The starting design is an 80-residue minibinder that lays one strand along a strand of its target, a putative pterin-4-alpha-carbinolamine dehydratase from Actinomycetes, and rests a helix against the helical surface nearby. All structures here are computed models, so every effect on binding is a prediction, not a measurement.

Target sequence: MADPKQTLTPEQIADAGLTGWHQEDETLTARFDTGDFATGLAFVNRVGLSAEAANHHPEILLTYPEVTVTLSSHDVGGVTSRDLALAGTVSAHAEELGVTIAAD

Starting design: SHYSVNGLEVEYNVEPPPGGGPFTEKDMDPQMVIRYPPDEAFADASPEERKRIAAEFMALLLEAQADFLKAIDALLKASQ

Backbone model:
């Protein structure tokens, strides 16, 4: 079991193999090409439900035509296993909705 | 517009583009930002309390989304 309060190194984050997620300072961020607002809202609602189930929450920015999801563990000031787990779940939601994770 | 409940903050912005005339959704550059409170805000909440808070968060998200879409629609109709 990974320690949920331990900040992860960039190497550890990269080893998680989270395609499309980038570490930016103390955050883990990804952009999702949702195409229209209806798909974006559906994606946001799925992310919100998973965040509640995990008791770990992101920042979400909905713009046309994408959704940006930013994760961080503010209690320790960095990226932890909690962020990695939720990132995986968020990517799964995108896949279920046919939403492409952006390369840049 | 700005909505909040139990530390969840939701904001949206949508404005008509400059210059007047007809425009589409893309021209308005609509944005919605959703910021949750930190995890420790709920460290002492019972399971029943967490369920209630989750329902309040979802209700706020849905309310903000409905108003956001309504604002977009109103601007598009006014442009025609």
């Amino acid at each position: 079991m990974a320690d949920p309060k331990q900040t992860l190194t960039p190497e550890q984050i990269a080893d998680a193999g989270l395609t499309g997620w980038h570490q930016e300072d103390e955050t883990l961020t990804a952009r999702f090409d949702t195409g229209d607002f209806a798909t974006g809202l559906a994606f946001v609602n799925r992310v919100g439900l998973s965040a509640e189930a995990a008791n770990h929450h992101p920042e979400i920015l909905l713009t046309y035509p994408e959704v940006t999801v930013t994760l961080s563990s503010h209690d320790v000031g960095g990226v932890t296993s909690r962020d990695l787990a939720l990132a995986g779940t968020v990517s799964a939601h995108a896949e279920e909705l046919g939403v492409t994770i952006a390369a840049d | 517009s700005h909505y909040s409940v139990n530390g969840l903050e939701v904001e949206y912005n949508v404005e008509p583009p400059p210059g007047g005339g007809p425009f589409t959704e893309k021209d308005m550059d609509p944005q919605m930002v959703i910021r949750y409170p930190p995890d420790e805000a709920f460290a002492d909440a019972s399971p029943e309390e967490r369920k209630r808070i989750a329902a309040e968060f979802m209700a706020l998200l849905l309310e903000a989304q409905a108003d956001f879409l309504k604002a977009i629609d109103a601007l598009l109709k006014a442009s025609q």

Binder M32 and I34 pair through backbone hydrogen bonds with target L62 and I60, while binder R35 forms a salt bridge with target E59. In the following loop, binder Y36 lies against target H57 and P58, and binder D39 reaches target H56, H57 and R82. The binder's helix runs from the target's polar N55 and E52 to its hydrophobic L41 and F37.

With F to R at position 57, is binding to the target tightened or loosened? Greatly tightened, by the look of the prediction. On the binder's helix, phenylalanine presses an uncharged ring against target E52. Arginine forms a salt bridge there, probably a much better match for the carboxylate. This mutant becomes the working design.

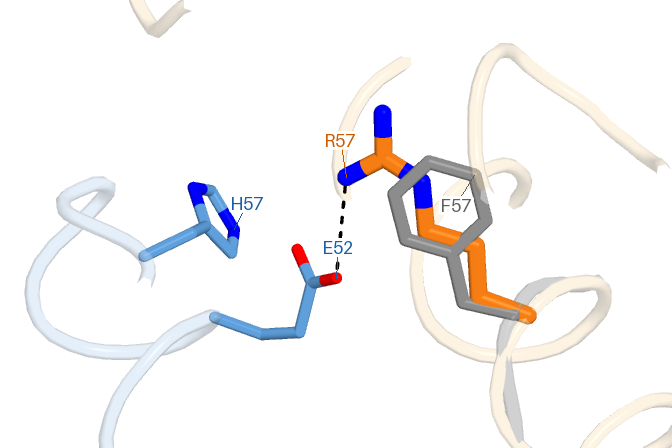
F to R at position 57 beside target E52 and H57, with the old side chain gray, the new one orange and target residues blue. In every panel, a dashed line is a polar contact in that particular model; the text counts only contacts that most of the models share.

Do E to R at position 25, D to H at 39 and E to N at 40 make the association less stable? Yes, it is predicted to become less stable. Among these loop residues, binder R25 still meets target F37, and binder N40 has no lasting partner. Binder H39 rests on target D75, giving up aspartate's hydrogen bonds to target H56 and H57 and its salt bridge to target R82. That loss is a plausible cause, though it is not isolated.

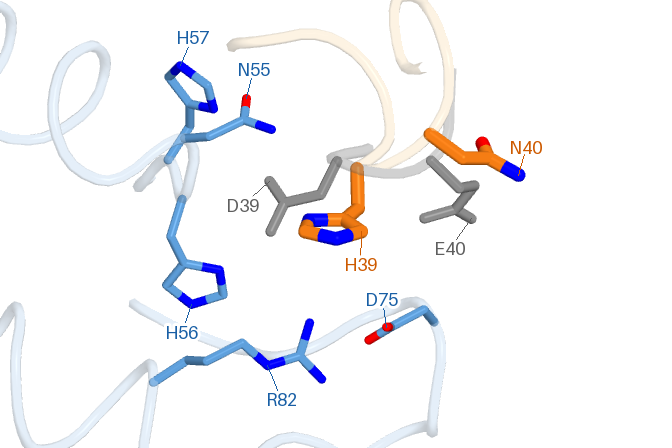
D to H at position 39 and E to N at 40, with target N55, H56, H57, D75 and R82.

Can a mutant with D to N at position 39, F to K at 68 and L to Q at 69 out-bind the working design? No, it is predicted to fall far short. Binder N39 keeps hydrogen bonds to the target histidines but lacks the charge to pair with target R82. On the helix, the polar replacements give up packing against target F37, L41 and L62. Either loss could matter.

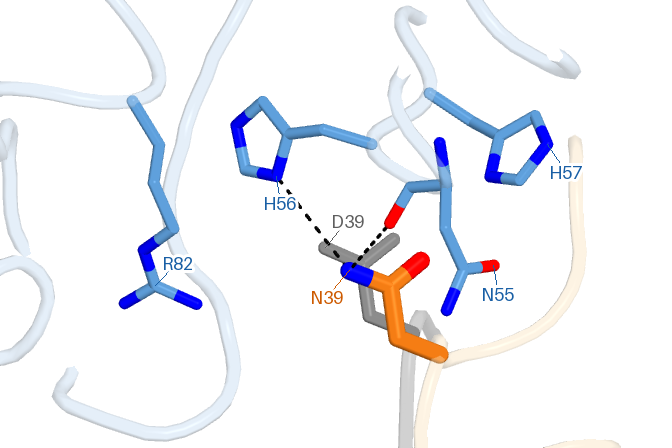
D to N at position 39, with target N55, H56, H57 and R82.

Is this binder improved by P to L at position 30, Q to E at 31 and F to M at 68? It appears so in the model. Binder L30 adds packing and a backbone hydrogen bond with target Y64; unlike proline, leucine has a backbone NH to offer. Binder E31 reaches target L61 as well as T63, and binder M68 keeps target F37 but leaves L62. The credit cannot be divided, and all three substitutions are carried forward.

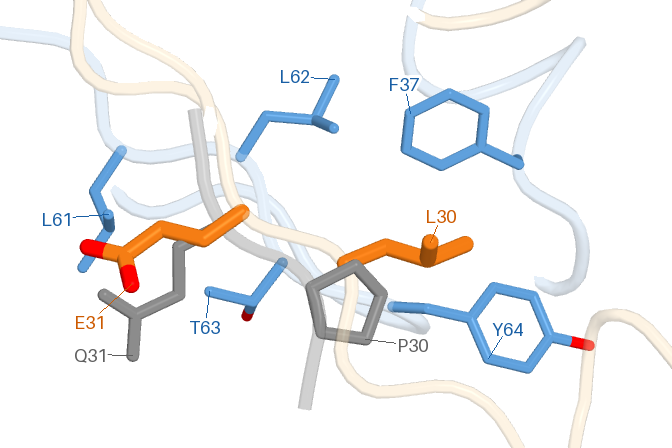
P to L at position 30 and Q to E at 31, with target F37, L61, L62, T63 and Y64.

With A to Y at position 54, is binding tightened or loosened? Loosened, going by the prediction. This helix position lies against target E52 with either side chain, so the contacts do not explain the drop. Alanine stays.

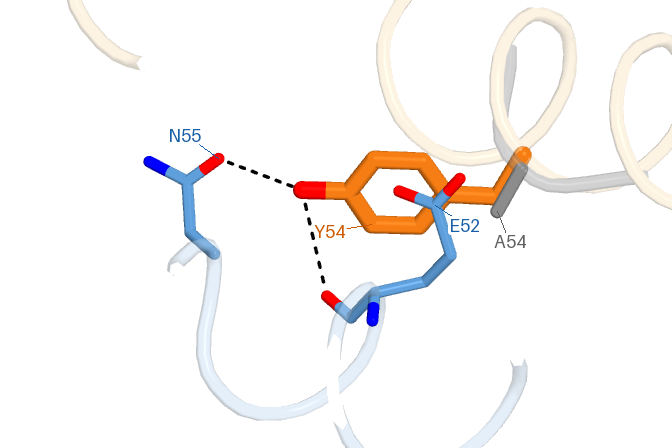
A to Y at position 54, with target E52 and N55.

Do M to R at position 32, A to E at 54 and L to F at 69 make the association less stable? Yes, its computed stability drops sharply. The mutant cannot be placed reliably on the target, so its contacts are unknown. Charge may be unwelcome where binder M32 meets target L62, or where binder A54 faces the acidic target E52. The larger ring at 69 might also crowd target F37 and L41.

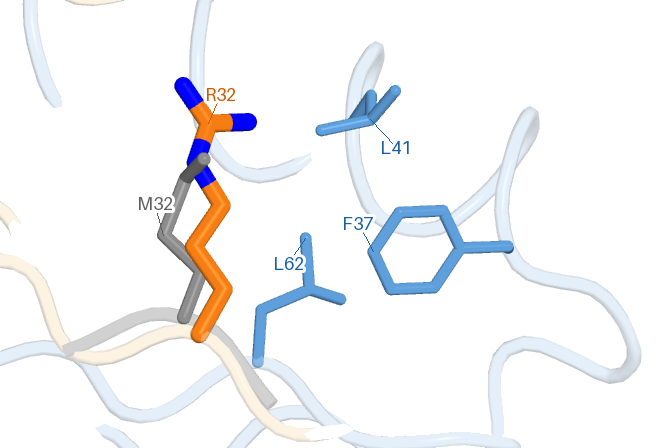
M to R at position 32, with target F37, L41 and L62.

Can the mutant with R to M at position 57 out-bind the working design? No, in the model it falls short. Methionine is long and flexible but uncharged, and it only grazes target E52. With the salt bridge gone, this single substitution supports the idea that arginine's charge is what counts.

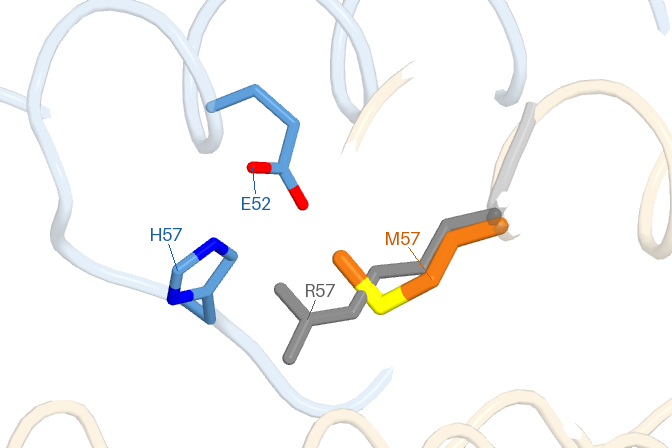
R to M at position 57, with target E52 and H57.

Is this binder improved by E to Y at position 40? It appears not; predicted binding hardly changes. The loop glutamate only brushes target D75, whereas tyrosine lies against both H74 and D75 of the target. Binder P38 also gains target H74, but binder D39 loses its hydrogen bond to target H57. Gains and losses may cancel, and glutamate stays.

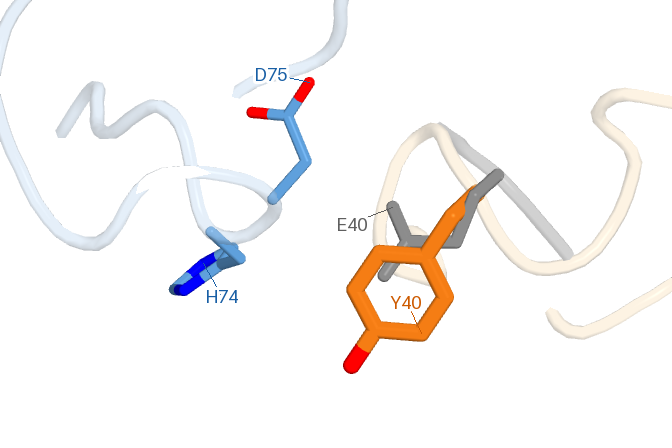
E to Y at position 40, with target H74 and D75.

With L to Y at position 30, is binding tightened or loosened? Seemingly neither, as modelled. On the binder's strand, tyrosine keeps target F37 and Y64 and adds T63, but the backbone hydrogen bond to target Y64 disappears. The site seems to tolerate a ring without rewarding it, and leucine remains.

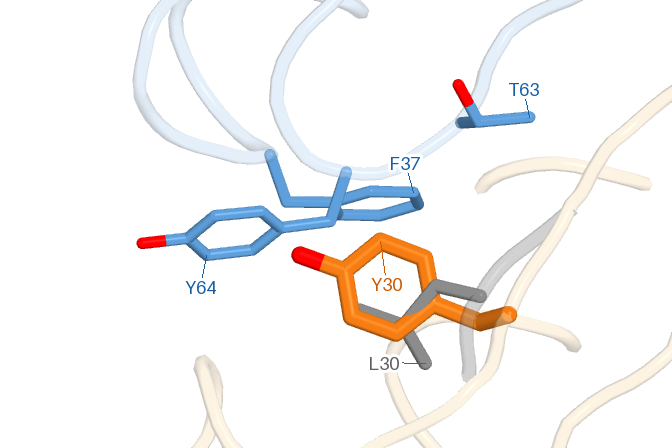
L to Y at position 30, with target F37, T63 and Y64.

Do P to Y at position 38, A to V at 45 and R to F at 57 make the association less stable? Yes, it is expected to weaken. In the loop, binder Y38 gains contact with target H74, while binder V45 stays clear of the target. Phenylalanine at 57 removes the salt bridge to target E52, the likeliest cause given the single substitutions there.

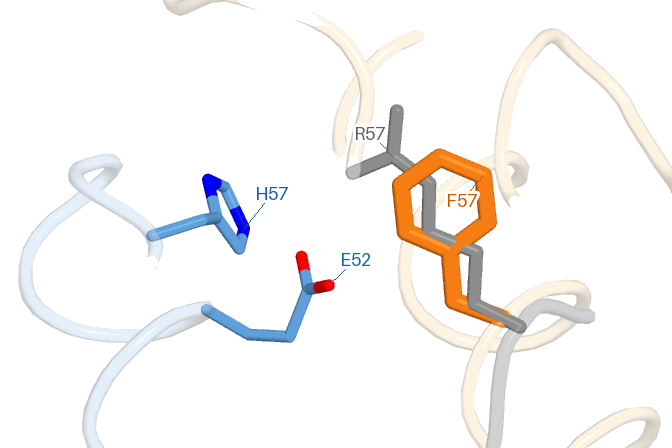
R to F at position 57, with target E52 and H57.

Can a mutant with R to H at position 35, Y to Q at 36 and A to N at 54 out-bind the working design? No, its predicted binding is much weaker. Binder H35 offers target E59 a hydrogen bond in place of a salt bridge. Binder Q36 keeps target H57 but loses P58, while binder N54 still meets target E52. Losing a charge pair and a ring side by side may explain the drop.

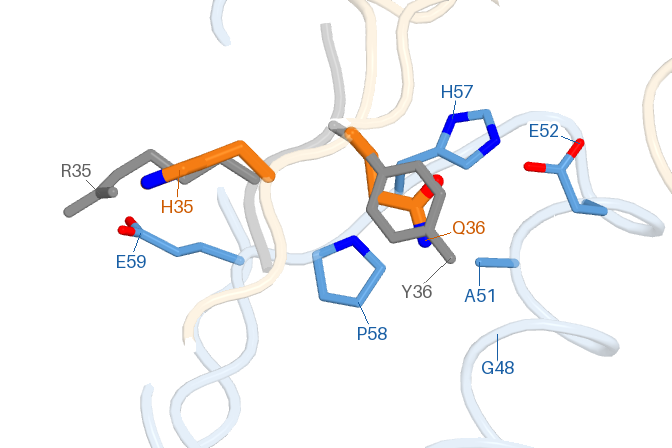
Y to Q at position 36 and R to H at 35, with target G48, A51, E52, H57, P58 and E59.

Is this binder improved by E to I at position 25? It appears so, by the computed result. The loop glutamate merely skims target F37 and Y64, whereas isoleucine settles against that phenylalanine. A branched hydrocarbon probably suits the ring better than a carboxylate does. Although binder E31 loses touch with target T63, the substitution joins the working design.

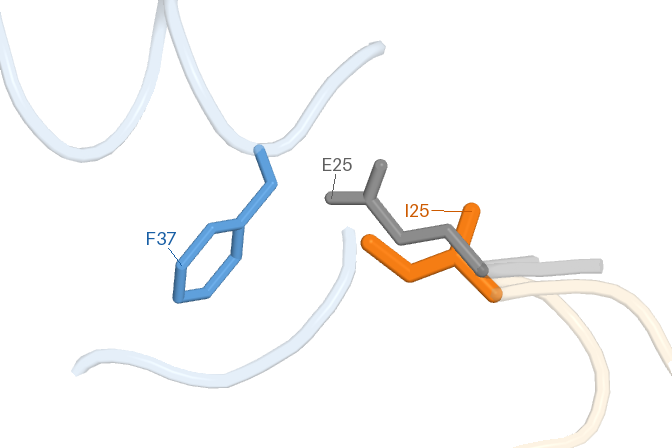
E to I at position 25, with target F37.

With K to E at position 26, is binding tightened or loosened? Neither, the prediction suggests. Both loop side chains lean on target Y64, so the sign of the charge seems to matter little here. Lysine stays.

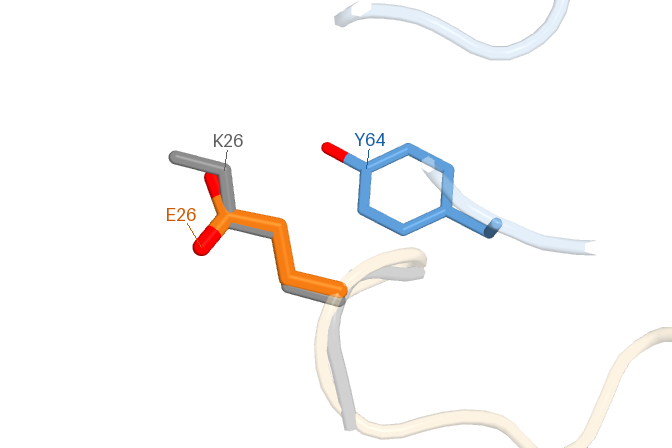
K to E at position 26, with target Y64.

Do L to P at position 30, E to S at 31 and Y to M at 36 make the association less stable? Yes, far less stable in the model. Binder P30 still finds target F37 and also meets Y64, but the short binder S31 loses target L61, and binder M36 loses target P58. Thinner packing along the strand and loop may be responsible, though no one substitution can be blamed.

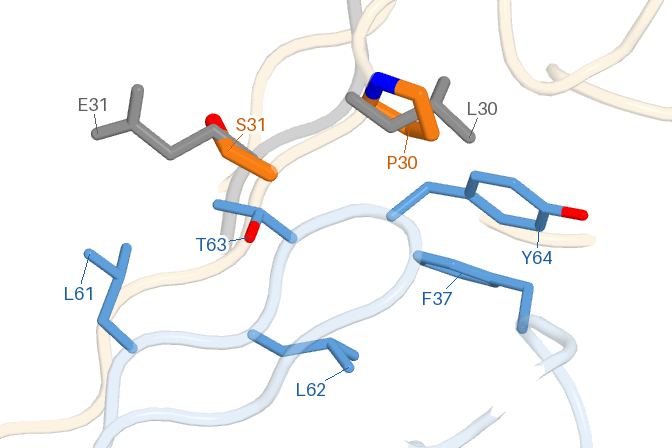
L to P at position 30 and E to S at 31, with target F37, L61, L62, T63 and Y64.

Can a mutant with A to Y at position 54, L to A at 62 and Q to Y at 65 out-bind the working design? No, it is predicted to trail by a wide margin. On the helix, binder Y54 adds target L49, and binder A62 loses a faint contact with target N45. Binder Y65 gains target L62 but forfeits the hydrogen bond to target N45, and binder L69 leaves target L41. The two bulky rings may disturb how the helix sits.

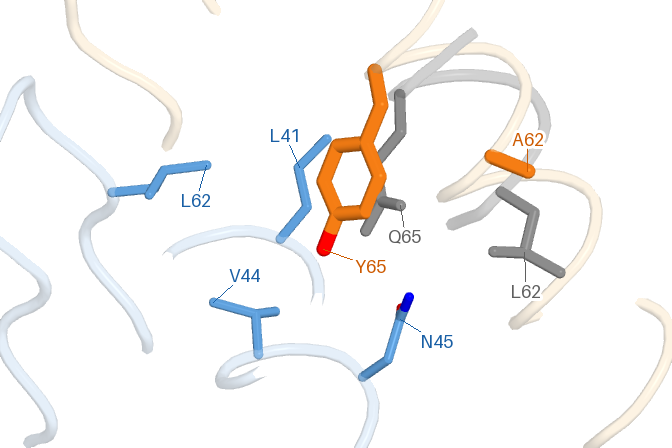
Q to Y at position 65 and L to A at 62, with target L41, V44, N45 and L62.

Is this binder improved by K to W at position 26, D to H at 39 and E to Y at 40? It appears not; predicted binding worsens. Binder W26 keeps target Y64, but binder Y40 loses target D75. Histidine at 39 again gives up the polar bonds to target H56, H57 and R82, which points to aspartate's value without isolating it.

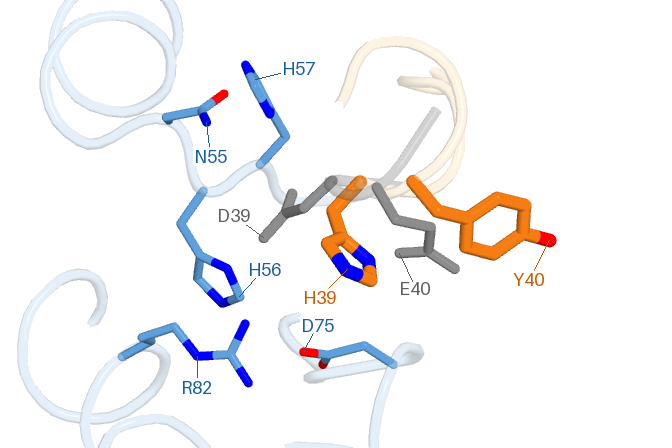
D to H at position 39 and E to Y at 40, with target N55, H56, H57, D75 and R82.

With Y to W at position 36, is binding tightened or loosened? Seemingly neither, by the prediction. Tryptophan keeps target H57 and P58, adds target G48 and I60, and forms a hydrogen bond to target E52. Why these extra contacts bring no gain is unclear, and tyrosine stays.

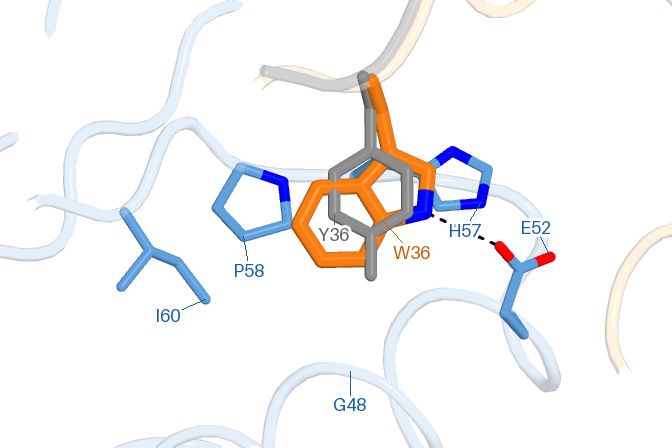
Y to W at position 36, with target G48, E52, H57, P58 and I60.

The best design overall carries E to I at position 25, P to L at 30, Q to E at 31, F to R at 57 and F to M at 68. It is predicted to bind far better than the start, and its interface is modelled with confidence.

Final design: SHYSVNGLEVEYNVEPPPGGGPFTIKDMDLEMVIRYPPDEAFADASPEERKRIAAERMALLLEAQADMLKAIDALLKASQ

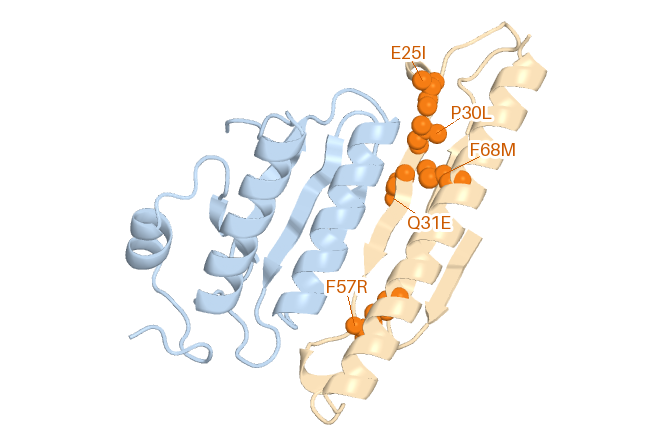
The whole final complex, with the target pale blue, the binder pale orange and side chains that differ from the start as orange spheres.

For this target, the predictions favor a paired strand flanked by matched charges and hydrophobic packing. The clearest preferences are arginine at binder position 57, facing target E52, and isoleucine at 25, against target F37. Binder L30, M68, L69 and I72 complete the nonpolar cover of that ring, while binder M32 and I34 hold the strand pairing.

Mutants with several substitutions suggest, less firmly, keeping binder R35 for target E59, binder D39 for target H56, H57 and R82, binder Q65 for target N45, and an aromatic ring at 36 for target P58. Binder positions 26 and 40 each tolerate a very different side chain. The predictions discourage tyrosine at 54, nonpolar residues at 57, and combinations that put charged or polar groups at 32, 68 or 69. Extra contacts alone do not reliably improve predicted binding; the clearest gains come where a side chain's chemistry matches the target residue it faces.